# Mutational analysis of a nanobody designed against a UPF0033 domain-containing protein

The target is a UPF0033 domain-containing protein, with the sequence: MAERQKIDARGAFCPGPLMELIAALKLASIGDEVDVWSSDKGSASDIPAWCAKVGHSVVETSEHDGYWSVVVRKAK

The starting nanobody, numbered sequentially along its chain, is: EVQLVESGGGLVQPGGSLRLSCAASGSVPDDTSKAWYRQAPGKGRELVAGIDHYGDLQYADSVKGRFTISRDNAKNTLYLQMNSLRPEDTAVYYCAFIRFDMDYEKLTEYWGQGTLVTVSS

The predicted pose of the binder on its target:
């Protein structure tokens, strides 16, 4: 069963939020999801770019008041 | 191989202004994020302002409207204009150049030695 983990990386600066995602995915099972919150616009761009390069899925993105949420599913 | 040297710190009265500079020697890749951090006595290091490798800016809430980060790519120099300074801005200010190489998944961080800013009446 897929599980969704939340990472609150608001307040961090690029590439901090991506680094937290990478660390979490190393411990995750294929199919697990990680929801990363960041308040810096660069991370909202970096996370999808990295996922596309390495082959993970971006399940959804959303913009909130003062932060972005990017949900990533481990695909490999 | 990148060396960062900060300058521009000093003693200033509340309400005053200072401009910090961070000169980088060596070759700085264009996918490098650049930021100013500060550390007050007895506290942790916190982000002040940053320019990511996409060119997007971020400021700590405590400095918005008072501080302006900028860069001169031709000189490999990062600046922080600090206006309306307050005693709580007193800290050692550090310049950081940080790059994550997505191809090799390698994080590289370069830090300066810091420059002291004291805001006191």
């Amino acid at each position: 069963m897929a599980e969704r983990q939340k990472i609150d990386a608001r307040g961090a600066f690029c590439p901090g939020p991506l680094m937290e995602l990478i660390a979490a995915l190393k411990l995750a099972s294929i199919g697990d999801e990680v929801d990363v919150w960041s308040s810096d616009k660069g991370s909202a761009s970096d996370i999808p770019a990295w996922c596309a390069k390495v082959g993970h899925s971006v399940v959804e993105t959303s913009e909130h008041d003062g932060y972005w949420s990017v949900v990533v599913r481990k695909a490999k | 191989e990148v060396q960062l040297v900060e300058s521009g710190g000093g003693l200033v009265q509340p309400g005053g202004s200072l401009r910090l500079s961070c000169a980088a020697s060596g070759s700085v890749p264009d996918d490098t994020s650049k930021a100013w951090y500060r550390q007050a006595p007895g506290k942790g290091r916190e982000l002040v302002a940053g320019i990511d490798h996409y060119g997007d800016l971020q400021y700590a809430d405590s400095v918005k409207g008072r501080f302006t980060i900028s860069r001169d790519n031709a000189k490999n120099t990062l600046y922080l204009q600090m206006n309306s300074l307050r005693p709580e801005d007193t800290a050692v200010y550090y310049c950081a150049f940080i790059r994550f190489d997505m191809d090799y998944e390698k994080l590289t961080e370069y830090w300066g030695q810091g420059t002291l800013v004291t805001v006191s009446s």

All structures and outcomes here reflect how a structure prediction model sees the interface, and none comes from an experiment.

## 1. p.Ile51Leu and p.Gln58Met

The first candidate combines p.Ile51Leu and p.Gln58Met in CDR2 and is more likely to bind than the starting design, by the model. Residue 51 only grazes target Phe13 in either form. Met58 keeps the glutamine's packing against target Phe13 and Asp40 and also reaches Ser39. A flexible, nonpolar side chain may suit the aromatic ring, but neither mutation can be credited alone. Both enter the running best.

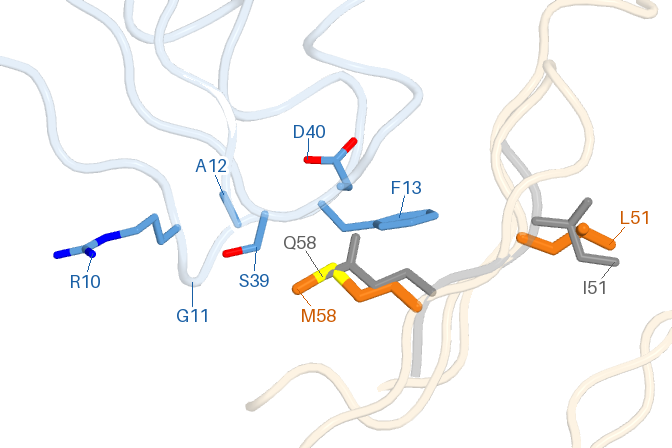
Mutations p.Gln58Met and p.Ile51Leu near target Phe13, Ser39 and Asp40, with old side chains gray, new ones orange and target residues blue. These views use one predicted model apiece and draw its polar contacts as dashes; a bond that most other predictions lack is treated as absent in the text.

## 2. p.Asp56Asn

In CDR2, p.Asp56Asn is predicted to be harmless, though no improvement. Both side chains pack against target Lys41, while binder Met58 trades target Ser39 for Gly11. The negative charge therefore seems dispensable despite the neighboring lysine. The running best keeps Asp56.

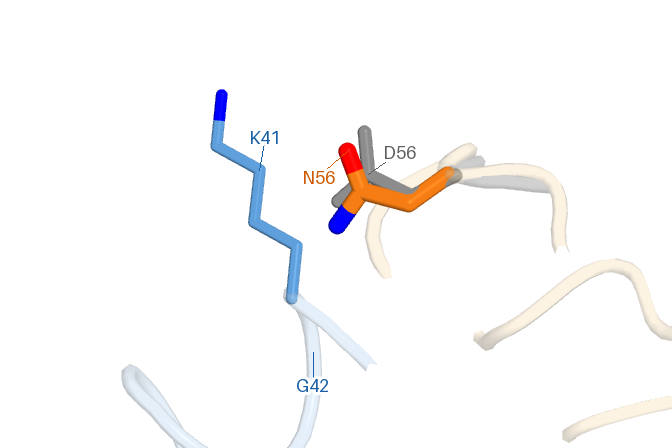
Mutation p.Asp56Asn beside target Lys41 and Gly42.

## 3. p.Met58Asp

The mutation p.Met58Asp is expected neither to help nor to hurt. The shorter aspartate still touches target Phe13 but gives up Ser39 and Asp40, and binder Asp52 no longer lies close to the like charge of target Asp40. These effects may cancel, or methionine's extra reach may matter little. Met58 stays.

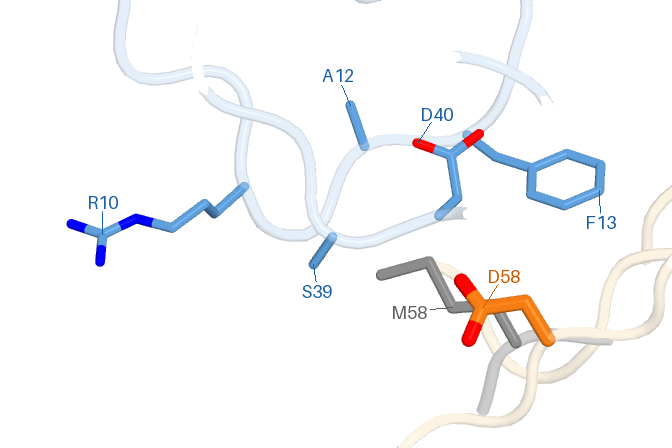
Mutation p.Met58Asp with target Phe13, Ser39 and Asp40.

## 4. p.Leu51Lys and p.Asp52Trp

Together, p.Leu51Lys and p.Asp52Trp are predicted to be very harmful, and the model cannot place this candidate reliably. In the running best, Asp52 rests against target Phe13 and Cys14 and hydrogen-bonds to the Gly42 backbone. Tryptophan may be too large for that space, or lysine may unsettle CDR2 by replacing a hydrophobic residue. The effects cannot be separated, and both mutations are dropped.

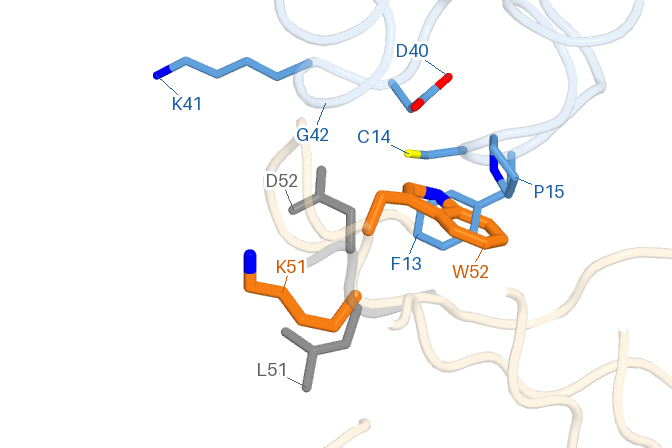
Mutations p.Asp52Trp and p.Leu51Lys laid onto the earlier design's pose, near target Phe13, Cys14 and Gly42.

## 5. p.Asp103Arg

With p.Asp103Arg in CDR3, the nanobody is about as likely to bind as the running best, by the model. The salt bridge to target Lys53 disappears, and arginine makes only glancing contact there. Elsewhere, binder Ser33 and Met58 gain packing along the target's Gly11–Phe13 stretch, while contacts with Cys14 and Ser39 lapse. Tolerance of a charge reversal suggests that the bridge contributes little. Asp103 is retained.

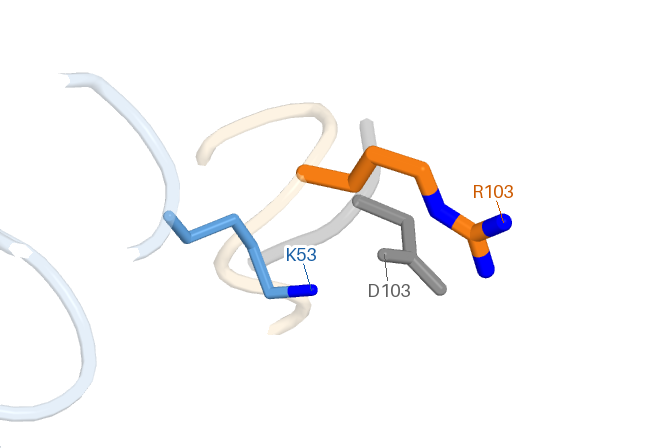
Mutation p.Asp103Arg beside target Lys53.

## 6. p.Gly50Phe

The CDR2 mutation p.Gly50Phe is predicted to be harmless, without benefit. Glycine scarcely reaches target Phe13, whereas the new ring packs on Phe13 and Cys14. However, binder Ala35 and Asp52 lose their packing on that loop, so the ring seems to replace existing contacts. New CDR3 contacts with target Pro15 and Ile22 do not tip the balance, and Gly50 remains.

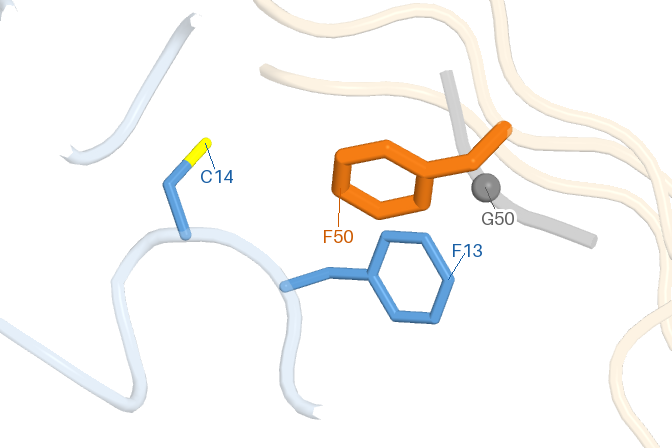
Mutation p.Gly50Phe with target Phe13 and Cys14.

## 7. p.Phe100Gly

In CDR3, p.Phe100Gly is expected to hurt severely, leaving no dependable model of the complex. Phe100 normally covers a hydrophobic patch formed by target Pro15 and the helical residues Leu18, Met19 and Ile22. Glycine offers no side chain to bury there and may also loosen the loop. The ring appears to be an anchor, and it is kept.

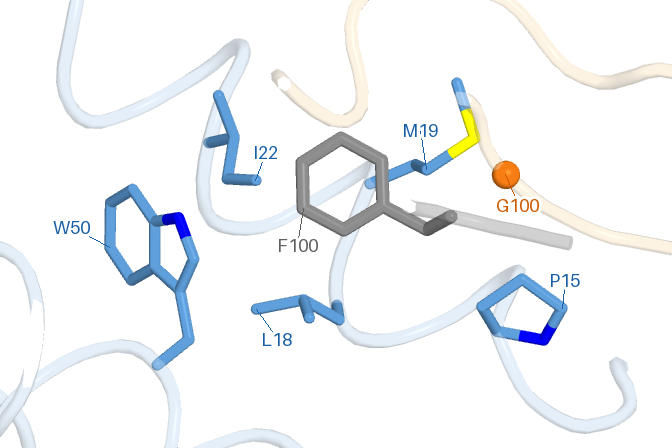
Mutation p.Phe100Gly at target Pro15, Leu18, Met19, Ile22 and Trp50.

## 8. p.Glu105Gln

The CDR3 mutation p.Glu105Gln is predicted to be helpful. Glu105 hydrogen-bonds to target Trp50 in the starting design, but in the running best it merely brushes Trp50 and Val54. Glutamine restores the bond, although binder Met102 loses its packing on target Lys53. A neutral amide plausibly sits more easily than a carboxylate beside these nonpolar helical residues. This candidate becomes the running best.

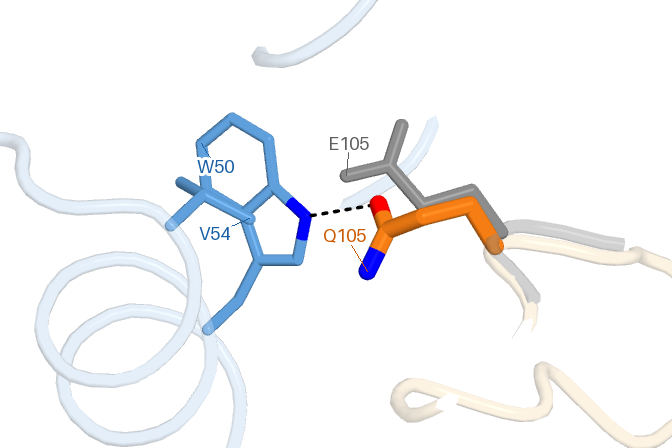
Mutation p.Glu105Gln beside target Trp50 and Val54.

## 9. p.Met102Phe and p.Gln105Val

Pairing p.Met102Phe with p.Gln105Val in CDR3 makes the nanobody less likely to bind, by the model. Phe102 keeps methionine's contacts with target Asp46, Ala49 and Trp50 and adds Leu18 and Lys53. Val105 packs on target Ile22 but cannot hydrogen-bond to Trp50. The lost bond may outweigh the added packing, though the larger ring could also be responsible. Neither mutation is kept.

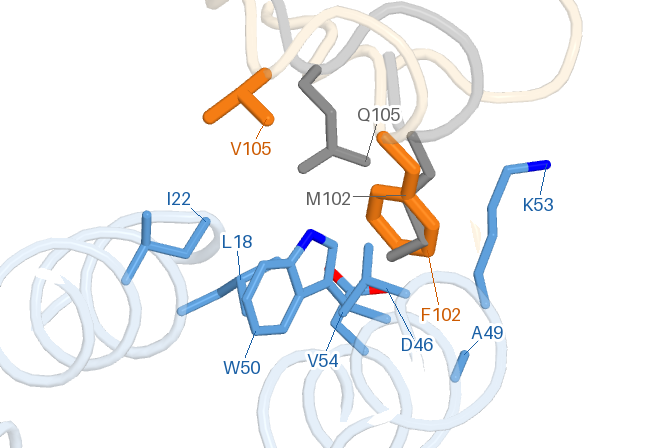
Mutations p.Met102Phe and p.Gln105Val among target Leu18, Ile22, Asp46, Ala49, Trp50 and Lys53.

## 10. p.Ser33Asn

In CDR1, p.Ser33Asn is expected to help. Serine lies at the edge of contact with target Phe13 and Cys14, whereas asparagine packs against Cys14 with no other contact changing. A modestly longer polar side chain seems to close a small gap beside the target loop. Asn33 is carried into the running best.

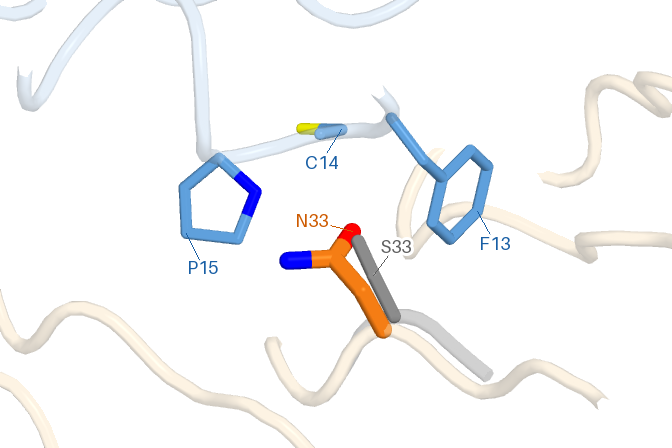
Mutation p.Ser33Asn near target Phe13, Cys14 and Pro15.

## 11. p.Asn33Phe

At the same position, p.Asn33Phe is predicted to be strongly harmful. Asparagine's packing on target Cys14 gives way to a complex too uncertain to read contacts from. A space that accepts serine or asparagine is probably too tight for a rigid aromatic ring. The running best keeps Asn33.

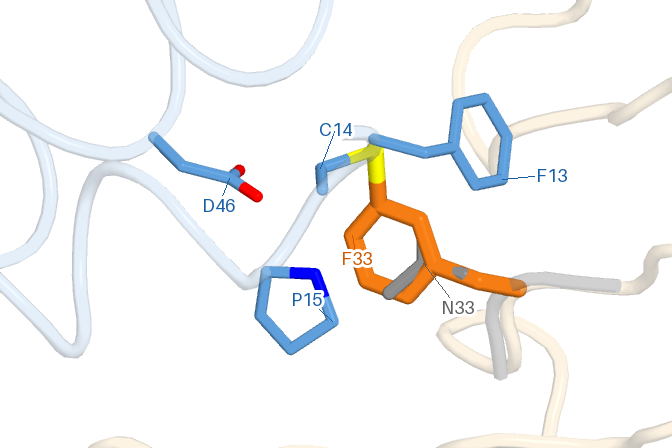
Mutation p.Asn33Phe with target Phe13, Cys14, Pro15 and Asp46.

## 12. p.Ile98Trp

A candidate carrying p.Ile98Trp in CDR3 is far less likely to bind, by the model. Tryptophan packs on target Pro15, as isoleucine does. Binder Asp52 loses target Cys14 and binder Met102 regains target Lys53, but these small shifts do not explain so large a decline. Crowding by the bulky indole is one possibility. Ile98 stays.

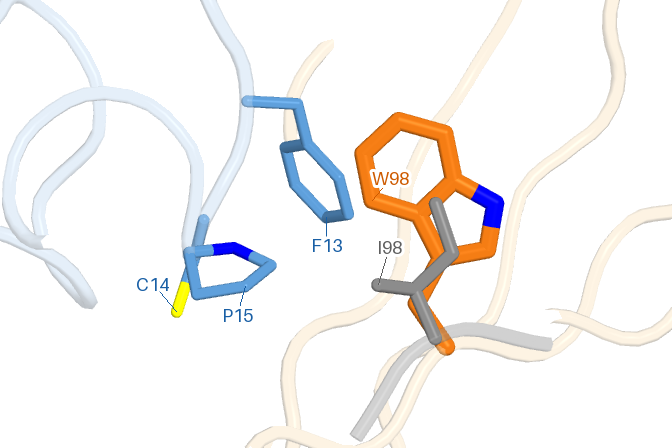
Mutation p.Ile98Trp beside target Phe13, Cys14 and Pro15.

## 13. p.His53Leu

The CDR2 mutation p.His53Leu is expected to hurt. Histidine hydrogen-bonds to target Asp46, while leucine only skims Asp46 and Cys14. Binder Asp52 also loses its packing on Cys14. Depriving the target's carboxylate of a polar partner is the likely cost, and His53 is retained.

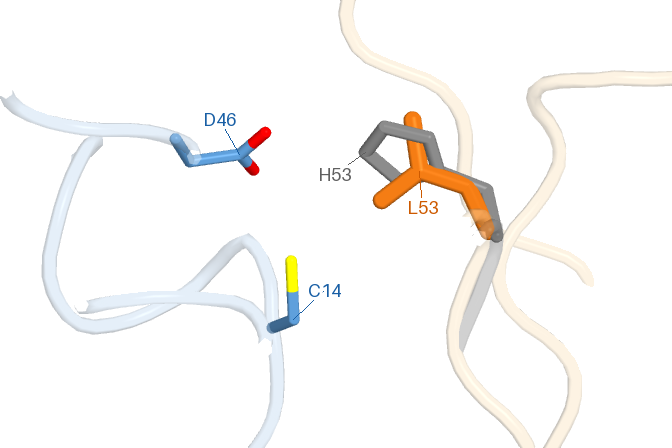
Mutation p.His53Leu near target Cys14 and Asp46.

## 14. p.Asp52Glu and p.Leu107Tyr

The combination of p.Asp52Glu in CDR2 and p.Leu107Tyr in CDR3 is predicted to be harmful. The longer Glu52 still packs on target Phe13 and Cys14, but its backbone hydrogen-bond partner changes from Gly42 to Cys14. It also presses against the negatively charged target Asp40, which binder Met58 no longer touches. Tyr107 keeps target Met19 and adds Pro15. Charge repulsion is a plausible cause, but the tyrosine cannot be excluded, and both mutations are discarded.

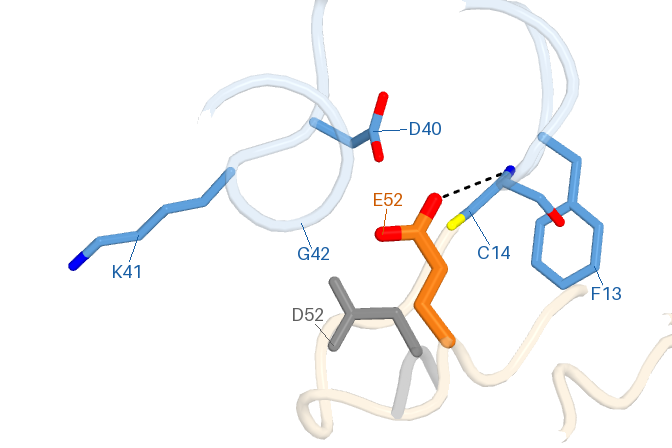
Mutation p.Asp52Glu with target Phe13, Cys14, Asp40 and Gly42.

## 15. p.His53Lys

By the model, p.His53Lys leaves the likelihood of binding essentially unchanged. The new lysine forms a salt bridge with target Asp46 in place of histidine's hydrogen bond. Binder Asp52 loses target Cys14, as it does with leucine at position 53, so that loss is unlikely to explain leucine's penalty. What seems to matter is a polar partner for Asp46, charged or not. His53 remains.

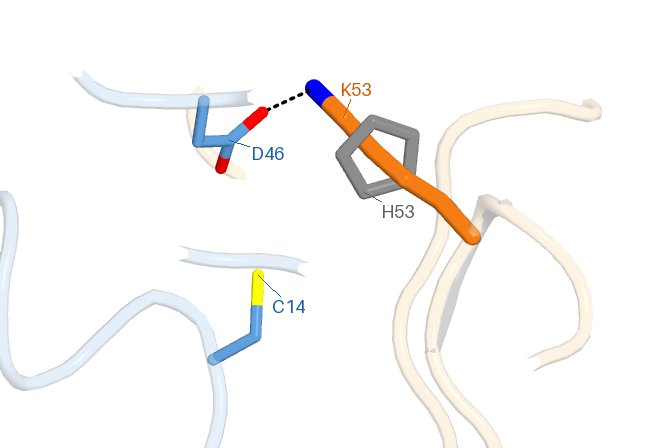
Mutation p.His53Lys near target Cys14 and Asp46.

## 16. p.Leu107Arg

The mutation p.Leu107Arg is expected to hurt. Arginine packs on target Met19 just as leucine does, and only the contact between binder Asp52 and target Cys14 disappears. The contacts thus explain little, although a charged group may be poorly suited to this hydrophobic part of the helix. Leu107 is kept.

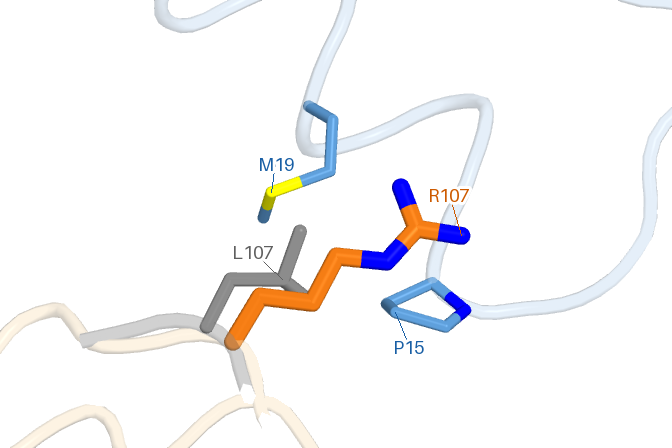
Mutation p.Leu107Arg beside target Pro15 and Met19.

## 17. p.Lys34His

In CDR1, p.Lys34His is predicted to be harmless but brings no gain. Either residue has only marginal contact with target Phe13, and the rest of the interface is undisturbed. This side chain probably plays little part in recognition, and the running best retains Lys34.

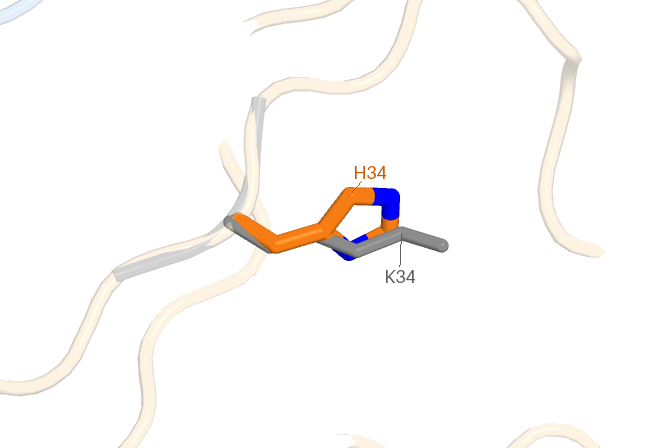
Mutation p.Lys34His, with no target residue close enough to be drawn.

## 18. p.Tyr54Gln

With p.Tyr54Gln in CDR2, the nanobody is less likely to bind, by the model. Tyrosine lies across target Gly42, Ser45 and Asp46 and hydrogen-bonds to both the backbone and side chain of Asp46. Glutamine offers only a hydrogen bond to Ser45. Binder His53 gains packing on target Asp46, but binder Asp52 moves near the like charge of target Asp40. This helical surface appears to favor a broad ring with a polar tip, and Tyr54 stays.

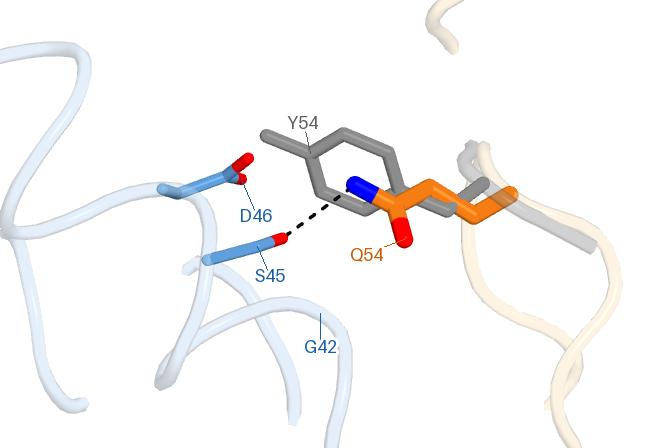
Mutation p.Tyr54Gln against target Gly42, Ser45 and Asp46.

## 19. p.Asn33Arg

The mutation p.Asn33Arg is predicted to be very harmful. Where asparagine packs only on target Cys14, arginine spans Phe13, Cys14 and Pro15 and forms a salt bridge with Asp46. CDR3 also gains packing on target Pro15 and Lys53. Yet the hydrogen bonds from binder His53 to target Asp46 and from binder Gln105 to target Trp50 both vanish. As with phenylalanine, a large side chain here seems to disrupt the fit, despite the added contacts. Asn33 is retained.

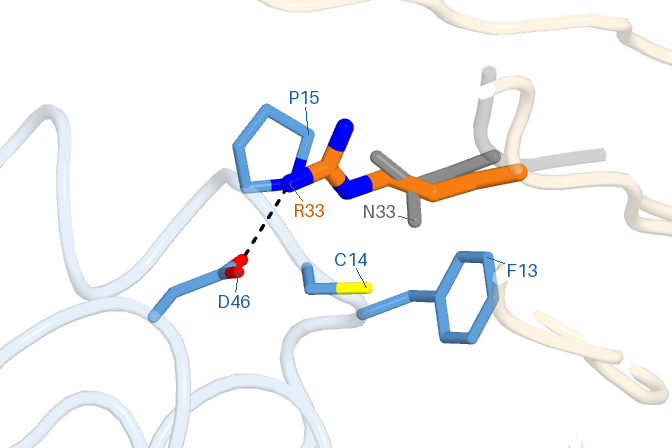
Mutation p.Asn33Arg with target Phe13, Cys14, Pro15 and Asp46.

## The final design and the target's preferences

The best design overall is candidate 10, which carries p.Ser33Asn, p.Ile51Leu, p.Gln58Met and p.Glu105Gln. By the model, it is much more likely to bind than the starting nanobody, and its interface is predicted with confidence.

Its sequence is: EVQLVESGGGLVQPGGSLRLSCAASGSVPDDTNKAWYRQAPGKGRELVAGLDHYGDLMYADSVKGRFTISRDNAKNTLYLQMNSLRPEDTAVYYCAFIRFDMDYQKLTEYWGQGTLVTVSS

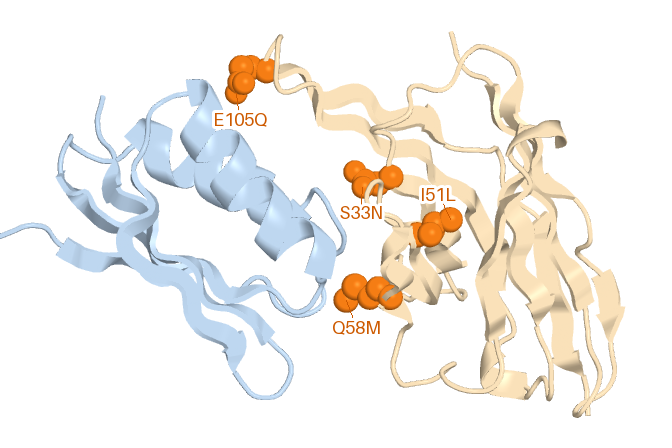
The whole final complex, with the target pale blue, the binder pale orange and side chains that differ from the start as orange spheres.

The predictions favor hydrophobic cover for the target's Pro15, Leu18, Met19 and Ile22, supplied by an aromatic ring at binder position 100 and aliphatic side chains at 98 and 107. Around target Phe13 and Cys14, where binder Ala35, Leu47 and Met58 also pack, they favor compact polar residues, with asparagine at 33 and aspartate at 52, although the latter is varied only alongside other mutations.

On the helix bearing target Asp46 and Trp50, the model prefers specific polar partners: histidine or lysine at binder position 53, tyrosine at 54 and glutamine at 105, with Met102 packing alongside. Binder positions 34, 50, 56, 58 and 103 tolerate the substitutions tried, even the loss of a salt bridge.

The predictions argue against bulky residues at binder positions 33 and 98, removal of the rings at 54 and 100, a nonpolar residue at 53 and arginine at 107. More tentatively, they discourage extending an acidic side chain toward target Asp40. Added contacts are a poor guide when they come at the expense of the hydrogen bonds to target Asp46 and Trp50.